The target is a non-heme haloperoxidase from Flavobacteriaceae.

Target sequence: MSFIETTSVEKEKPIKLFYEDYGKGKPVILIHGWPLSHRMWEYQIETLVNEGFRVIAYDRRGFGDSDKPWEEYNYDILAKDLHDIIEKLTLTQVSIIGFSMGGGEVARYIGKYGTKKLLKAGLISAVPPYMLKTKDNPEGIEEDVFEGFKKEIRKDRAAFLENFGQQFVNFEENKDKVSKQQLHYCWTIATKASAKATLDCIDAFGYTDFREDLKKFDIPTLVVHGDADEIVPIKTAGEKSDNMLSNSTYKVIEGGPHGIVFTHKEQVNKIVVDFLKS

Starting minibinder sequence: SSASSQIASLLFFAKMLLRQAANFAEASASGSGGSSDREYIEKLLERAARLLERARELEEEERR

A model of the two together, with the target as the first chain:
């Protein structure tokens, strides 16, 4: 088991982040979505390592095997964590790929720290540019959706996570691609997160505006999104990100739900490998 | 989780999809939309209908 000590502290002790580091070759960092962990990347990790990449997959603070501080859970801190990982592992020419909430770390990292250490970026079912409905973002999601998630988590987090998992993969329509056992496994991963981190990260991904961060992308960037994503709608997110990025490769997964890394793993794996080798 | 919890969740997401369809229709009406926007709105409405149907099915199963 490997940990990175961040430059952030709680009660005068460094906050530690769990990570796995497999293979040799050009480094790729995988950044998981809410409310999972690095374990959601199981099928991508094997494929990427077998294709000759070095794969680093870490657990966000509050999730998986990482420390679970009571505060802070905003994208400035989350991007600083990614920065600490890159610096502590002395990475250069590294590609960073974020799923859902993890795309926010990719965007904010680039916005705050630039692309000097980076080779390529990837956004899979990712929350950028901006999820919240405002006057200047009218296709966004209304605030009471995010407040509704928090309300249901406070009422019964375990039940919420089970029901959320079904919508995460559009289970009724994708029973031939994901099993009940896969859903249960994801549920066990999700329940390991702290309740505080689960709640606070909703505010992070729901209310953070990444539109200025996206303007700073000056490296090749992959955008992958399912057109049936019910959690992060494609028209609010992936399509807009593609339109804002100057050098993007845009791949739409027809019929794909939010959890395309599970339901369409072979297609997603091929897209990612081809992009990283291009 | 119980069927009543599942039903509540399906209704929550159906409402979210219906609102997203309305929001996108409003944005399109302000002059940036086209036939692809109409197709997307229709997809959102169809998916919301599927969630509502599933909720009705669970309600009927629970009453048996």
């Amino acid at each position: 088991m490997s940990f990175i000590e961040t430059t952030s502290v709680e009660k005068e002790k460094p906050i530690k982040l769990f990570y796995e580091d497999y293979g040799k070759g050009k480094p790729v960092i995988l950044i998981h979505g809410w409310p999972l962990s690095h374990r959601m990347w199981e099928y991508q990790i094997e494929t990427l390592v077998n294709e000759g990449f070095r794969v680093i997959a870490y657990d966000r603070r509050g999730f998986g095997d990482s420390d679970k501080p009571w505060e802070e859970y905003n994208y400035d801190i989350l991007a600083k964590d990614l920065h600490d990982i890159i610096e502590k592992l002395t990475l250069t020419q590294v590609s960073i790929i974020g799923f859902s909430m993890g795309g926010g770390e990719v965007a904010r990292y680039i916005g705050k720290y630039g692309t000097k250490k980076l080779l390529k970026a990837g956004l899979i079912s990712a929350v950028p540019p901006y999820m919240l409905k405002t006057k200047d973002n009218p296709e966004g999601i209304e605030e009471d959706v995010f407040e509704g998630f928090k309300k249901e988590i406070r009422k019964d987090r375990a039940a919420f996570l089970e029901n959320f998992g079904q919508q995460f993969v559009n289970f009724e329509e994708n029973k031939d691609k994901v099993s009940k056992q896969q859903l249960h496994y994801c549920w066990t991963i999700a329940t390991k997160a702290s309740a505080k981190a689960t709640l606070d990260c909703i505010d992070a991904f729901g209310y953070t505006d990444f539109r200025e961060d996206l303007k700073k992308f000056d490296i090749p960037t992959l955008v992958v999104h399912g057109d049936a994503d019910e959690i992060v709608p494609i028209k609010t997110a992936g399509e807009k990100s593609d339109n804002m990025l100057s050098n993007s490769t845009y791949k739409v997964i027809e019929g794909g739900p939010h959890g395309i890394v599970f339901t369409h793993k072979e297609q997603v794996n091929k897209i990612v490998v081809d992009f990283l080798k291009s | 989780s119980s069927a009543s919890s599942q039903i509540a969740s399906l209704l929550f997401f159906a409402k979210m999809l219906l609102r997203q369809a309305a929001n996108f229709a409003e944005a399109s009406a302000s002059g940036s939309g086209g036939s692809s926007d109409r197709e997307y709105i229709e997809k959102l409405l169809e998916r919301a209908a599927r969630l509502l149907e599933r909720a009705r099915e669970l309600e009927e199963e629970e009453r048996r």

All structures and binding effects here are computed rather than measured, and could be mistaken.

## Step 1: Q6F+R54Q

The predicted effect of Q6F+R54Q is to strengthen binding. On the binder's first helix, Q6 only grazes target N163, whereas F6 lies against both N163 and Q166. On the second helix, Q54 stays against target E172 but gives up the salt bridge R54 made. The ring's broader contact probably outweighs that loss, though neither replacement is tested alone. Both enter the parent sequence, the best design so far.

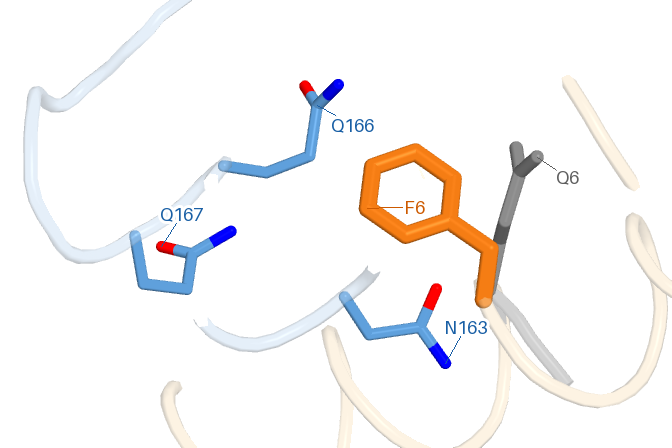
Q6F, with the old side chain gray, the new one orange, and target N163, Q166 and Q167 blue. Throughout, dashed lines are the polar contacts of just the one model drawn; the text follows the consensus of the predictions, so the two can differ.

## Step 2: F12E+L17K

For binding to the target, F12E+L17K is predicted to be harmful. In the first helix, F12 covers a nonpolar patch of target V145, G148 and F149. E12 keeps only G148 of these and brings its negative charge close to target E152. K17 gains a hydrogen bond to target Q167 and a salt bridge with E230, but the binder shifts and its S5 loses its hydrogen bonds to target N163. The new polar contacts seem unable to repay the lost aromatic packing. The parent sequence stands.

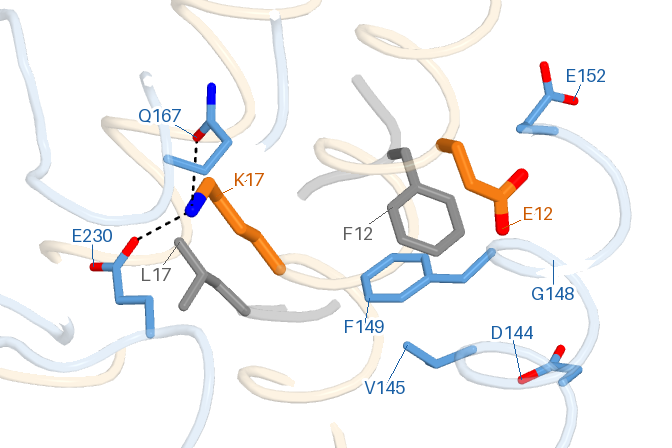
F12E+L17K with target V145, G148, F149, E152, Q167 and E230.

## Step 3: L10V+F13M+R47K

Incorporating L10V+F13M+R47K is expected to reduce affinity sharply. Binder position 10 hardly reaches the target either way. M13 stays among target F149, F164 and Q167 but trades I231 for F160. On the second helix, K47 keeps the salt bridges to target E173 and E230 while losing N170. Binder S5 again loses its bonds to target N163. Flexible methionine may fill the hydrophobic site less well than a ring, but the three effects cannot be separated. None is kept.

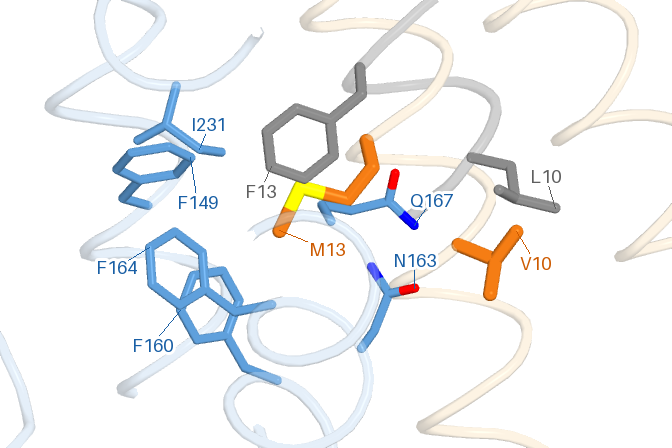
F13M+L10V with target F149, F160, N163, F164, Q167 and I231.

## Step 4: N23E+S36F+R47N

According to the structural model, N23E+S36F+R47N greatly decreases binding. In the parent sequence, N23 hydrogen-bonds to target K133 and the G140 backbone, S36 brushes target K235, and R47 pairs with target E173 and E230. The variant cannot be placed reliably, so its contacts are unknown. Removing a positive charge from beside two glutamates is one plausible cost. All three replacements are dropped.

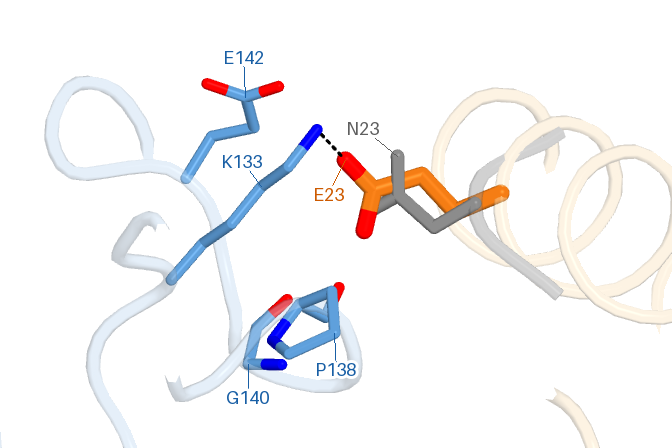
N23E with target K133, P138, G140 and E142.

## Step 5: S5V+R19N

Predicted binding after S5V+R19N is far worse than that of the parent sequence. Valine has no hydroxyl, and V5 rests on target D156 and A159 instead of hydrogen-bonding to N163. Farther along the first helix, the short, neutral N19 loses arginine's contact with target E142 and its salt bridge to D144. Either loss could matter, and neither replacement is retained.

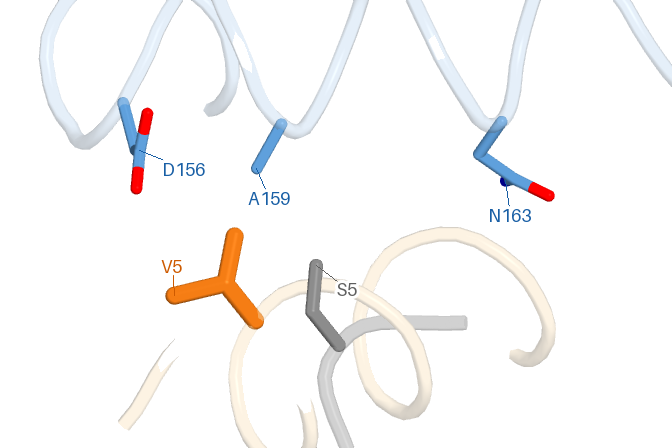
S5V with target D156, A159 and N163.

## Step 6: Q20F+E57R+E62A

The Q20F+E57R+E62A form is predicted to grip the target more tightly. In the first helix, Q20 hydrogen-bonds to target T236 and the E139 backbone. F20 gives up both bonds, keeps the contact with target P233 and adds G140. A ring can lie well against proline and glycine, and is easier to strip of water than an amide. F20 is the likeliest contributor, since second-helix positions 57 and 62 make no lasting target contact, though their charge changes could also help. All three join the parent sequence.

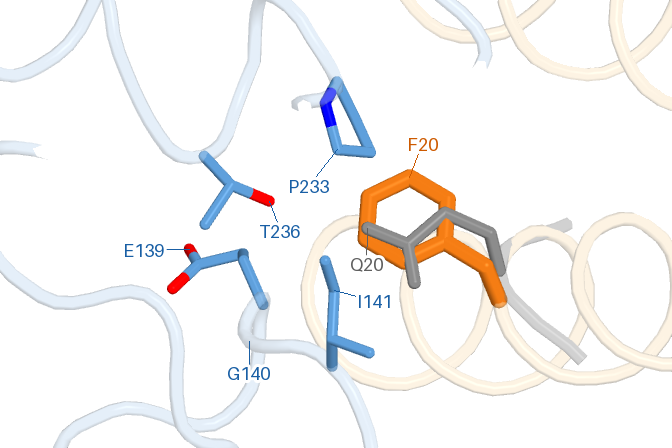
Q20F with target E139, G140, P233 and T236.

## Step 7: S5T+S9N

What S5T+S9N does to modelled binding is weaken it. Threonine retains a hydroxyl, yet T5 loses serine's hydrogen bonds to target N163 and only skims D156 and A159, perhaps because its branched shape fits poorly. One turn along, N9 touches target F160 as well as N163. Binder F12 and F13 also lose target V145 and I231, respectively. The parent sequence is unchanged.

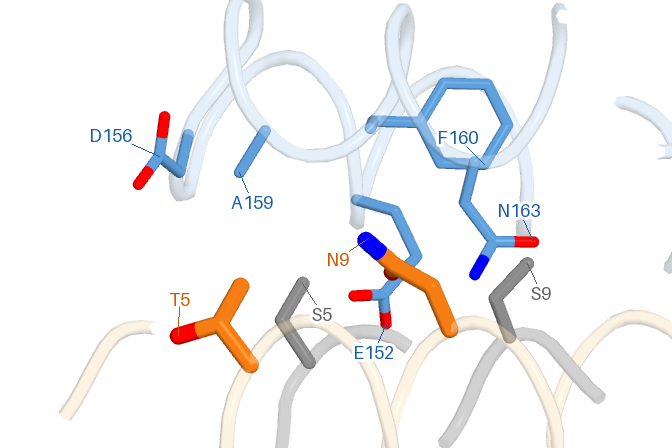
S5T+S9N with target D156, A159, F160 and N163.

## Step 8: G31R+L51K

For predicted binding, G31R+L51K is beneficial. At the end of the first helix, G31 has no stable partner, whereas R31 forms a salt bridge with target E139. On the second helix, L51 scarcely reaches target Q167 and E230, while K51 hydrogen-bonds to the first and pairs with the second. Both replacements appear to complement acidic surface without sacrificing packing, and both are carried forward.

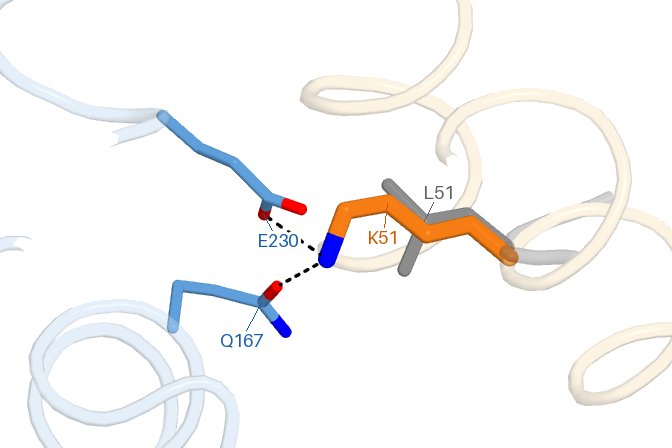
L51K with target Q167 and E230.

## Step 9: A8K+S30R

Incorporating A8K+S30R is expected to leave affinity about the same. Neither first-helix position holds a steady target contact beforehand. R30 still finds none, and K8 sits near the like charge of target K155, where water may screen the repulsion. The pair is not adopted.

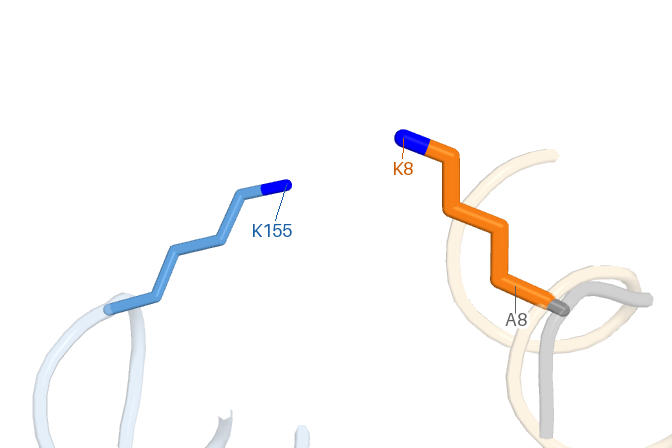
A8K with target K155.

## Step 10: F6Y+F13R

In the structural model, F6Y+F13R decreases binding. Y6 leaves target N163 and gains a hydrogen bond to E172. R13 forms a salt bridge with that same glutamate but abandons target F149, F164 and I231. Binder F12 also loses part of its patch, and S5 its backbone hydrogen bond. Together with step 3, this suggests that the hydrophobic site prefers phenylalanine at binder position 13. The parent sequence stays.

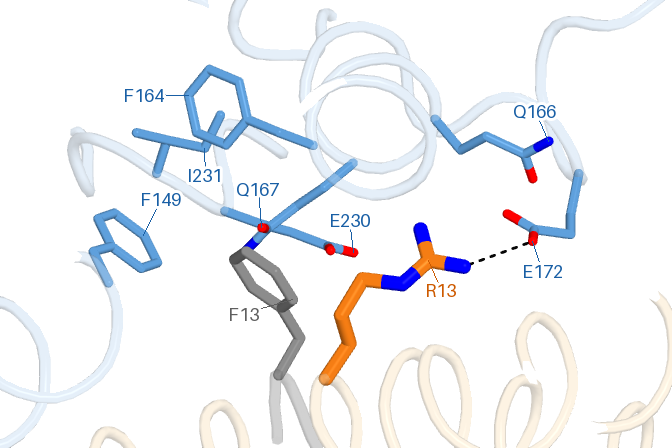
F13R with target F149, F164, Q167, E172 and I231.

## Step 11: F24V+L58V

Computed binding after F24V+L58V is on par with that of the parent sequence. In the first helix, F24 leans on target E139 and K235, which the smaller V24 hardly reaches. Binder F20 picks up both contacts, possibly compensating. Position 58, on the second helix, remains outside the interface. Neither replacement is kept.

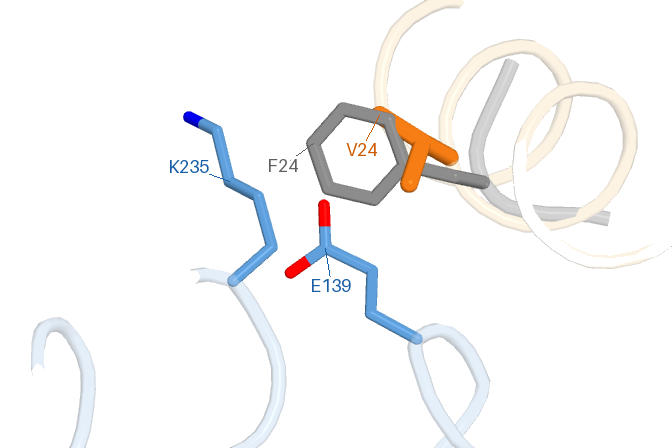
F24V with target E139 and K235.

## Step 12: M16A+S36R

The M16A+S36R form is modelled to grip about as tightly as the parent sequence. Midway along the first helix, M16 rests on target I141 and V145, while A16 just grazes V145. R36 loses serine's glancing contact with target K235. The contacts do not explain why shedding methionine costs so little. The pair is set aside.

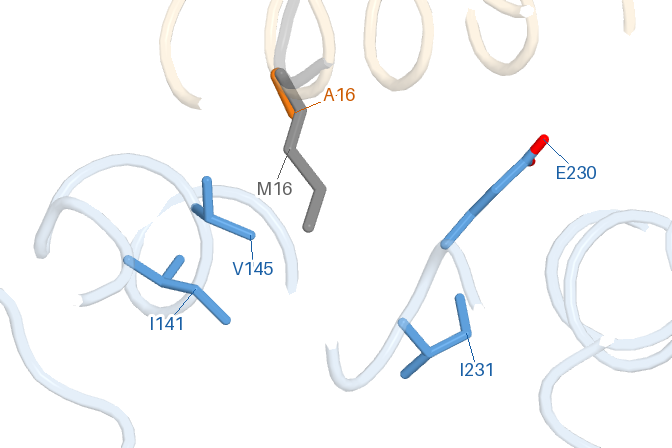
M16A with target I141 and V145.

## Step 13: S9N+M16N

S9N+M16N leaves predicted binding essentially as it is. N9 keeps serine's contact with target N163 and adds a hydrogen bond to Q167, while N16 retains target V145 but loses I141. Tolerance of S9N here points toward S5T as the problem in step 7, although both the parent sequence and the accompanying replacement differ. Nothing is carried forward.

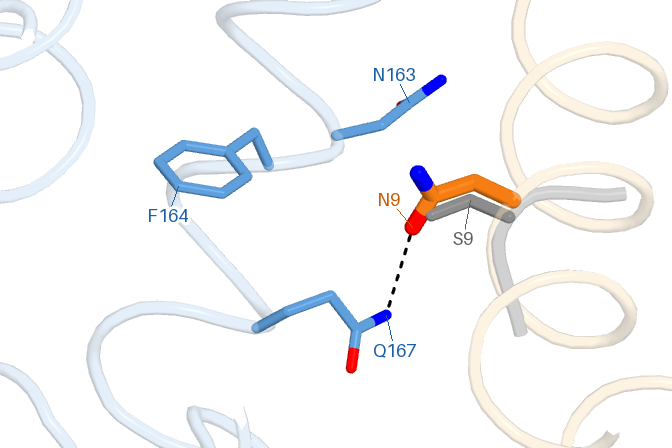
S9N with target N163, F164 and Q167.

## Step 14: A8K+K15R

For binding to the target, A8K+K15R is predicted to be inconsequential. Replacing the uninvolved A8 again puts a lysine near target K155, and neither lysine nor arginine at first-helix position 15 engages the target steadily. The parent sequence remains.

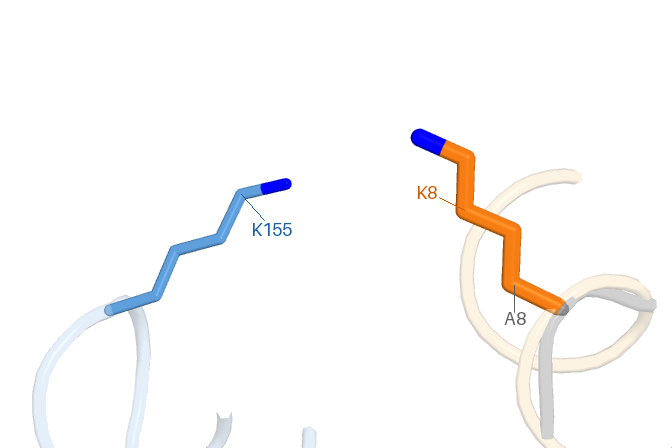
A8K beside target K155.

## The final design

The best design comes from step 8. It carries Q6F+Q20F+G31R+L51K+R54Q+E57R+E62A and is predicted to bind far better than the start.

Final sequence: SSASSFIASLLFFAKMLLRFAANFAEASASRSGGSSDREYIEKLLERAARKLEQARRLEEEARR

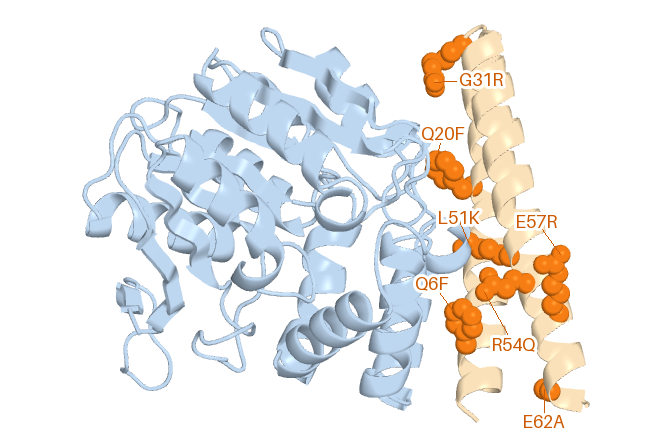
The final complex, with the target pale blue, the binder pale orange, and side chains that differ from the start as orange spheres.

The predictions favor a first helix lined with aromatic rings: F12 against target V145, G148 and F149; F13 against F149, F164 and I231; F6 against N163 and Q166; and F20 against G140 and P233. They also favor serine at binder position 5, since every poorer variant with a reliable structure loses at least one of its hydrogen bonds to target N163.

Around this core, they favor long, positive side chains facing acids: binder R19 with target E142, R31 with E139, R47 and K51 with E230, and R50 with E173. Binder positions 8, 16 and 24 appear tolerant, and extra positive charge without a partner brings no clear gain.

Because replacements come in groups, these assignments remain inferences. The predictions argue against charge at binder positions 12 and 13, methionine at 13, branched side chains at 5, and short neutral residues in place of R19 or R47.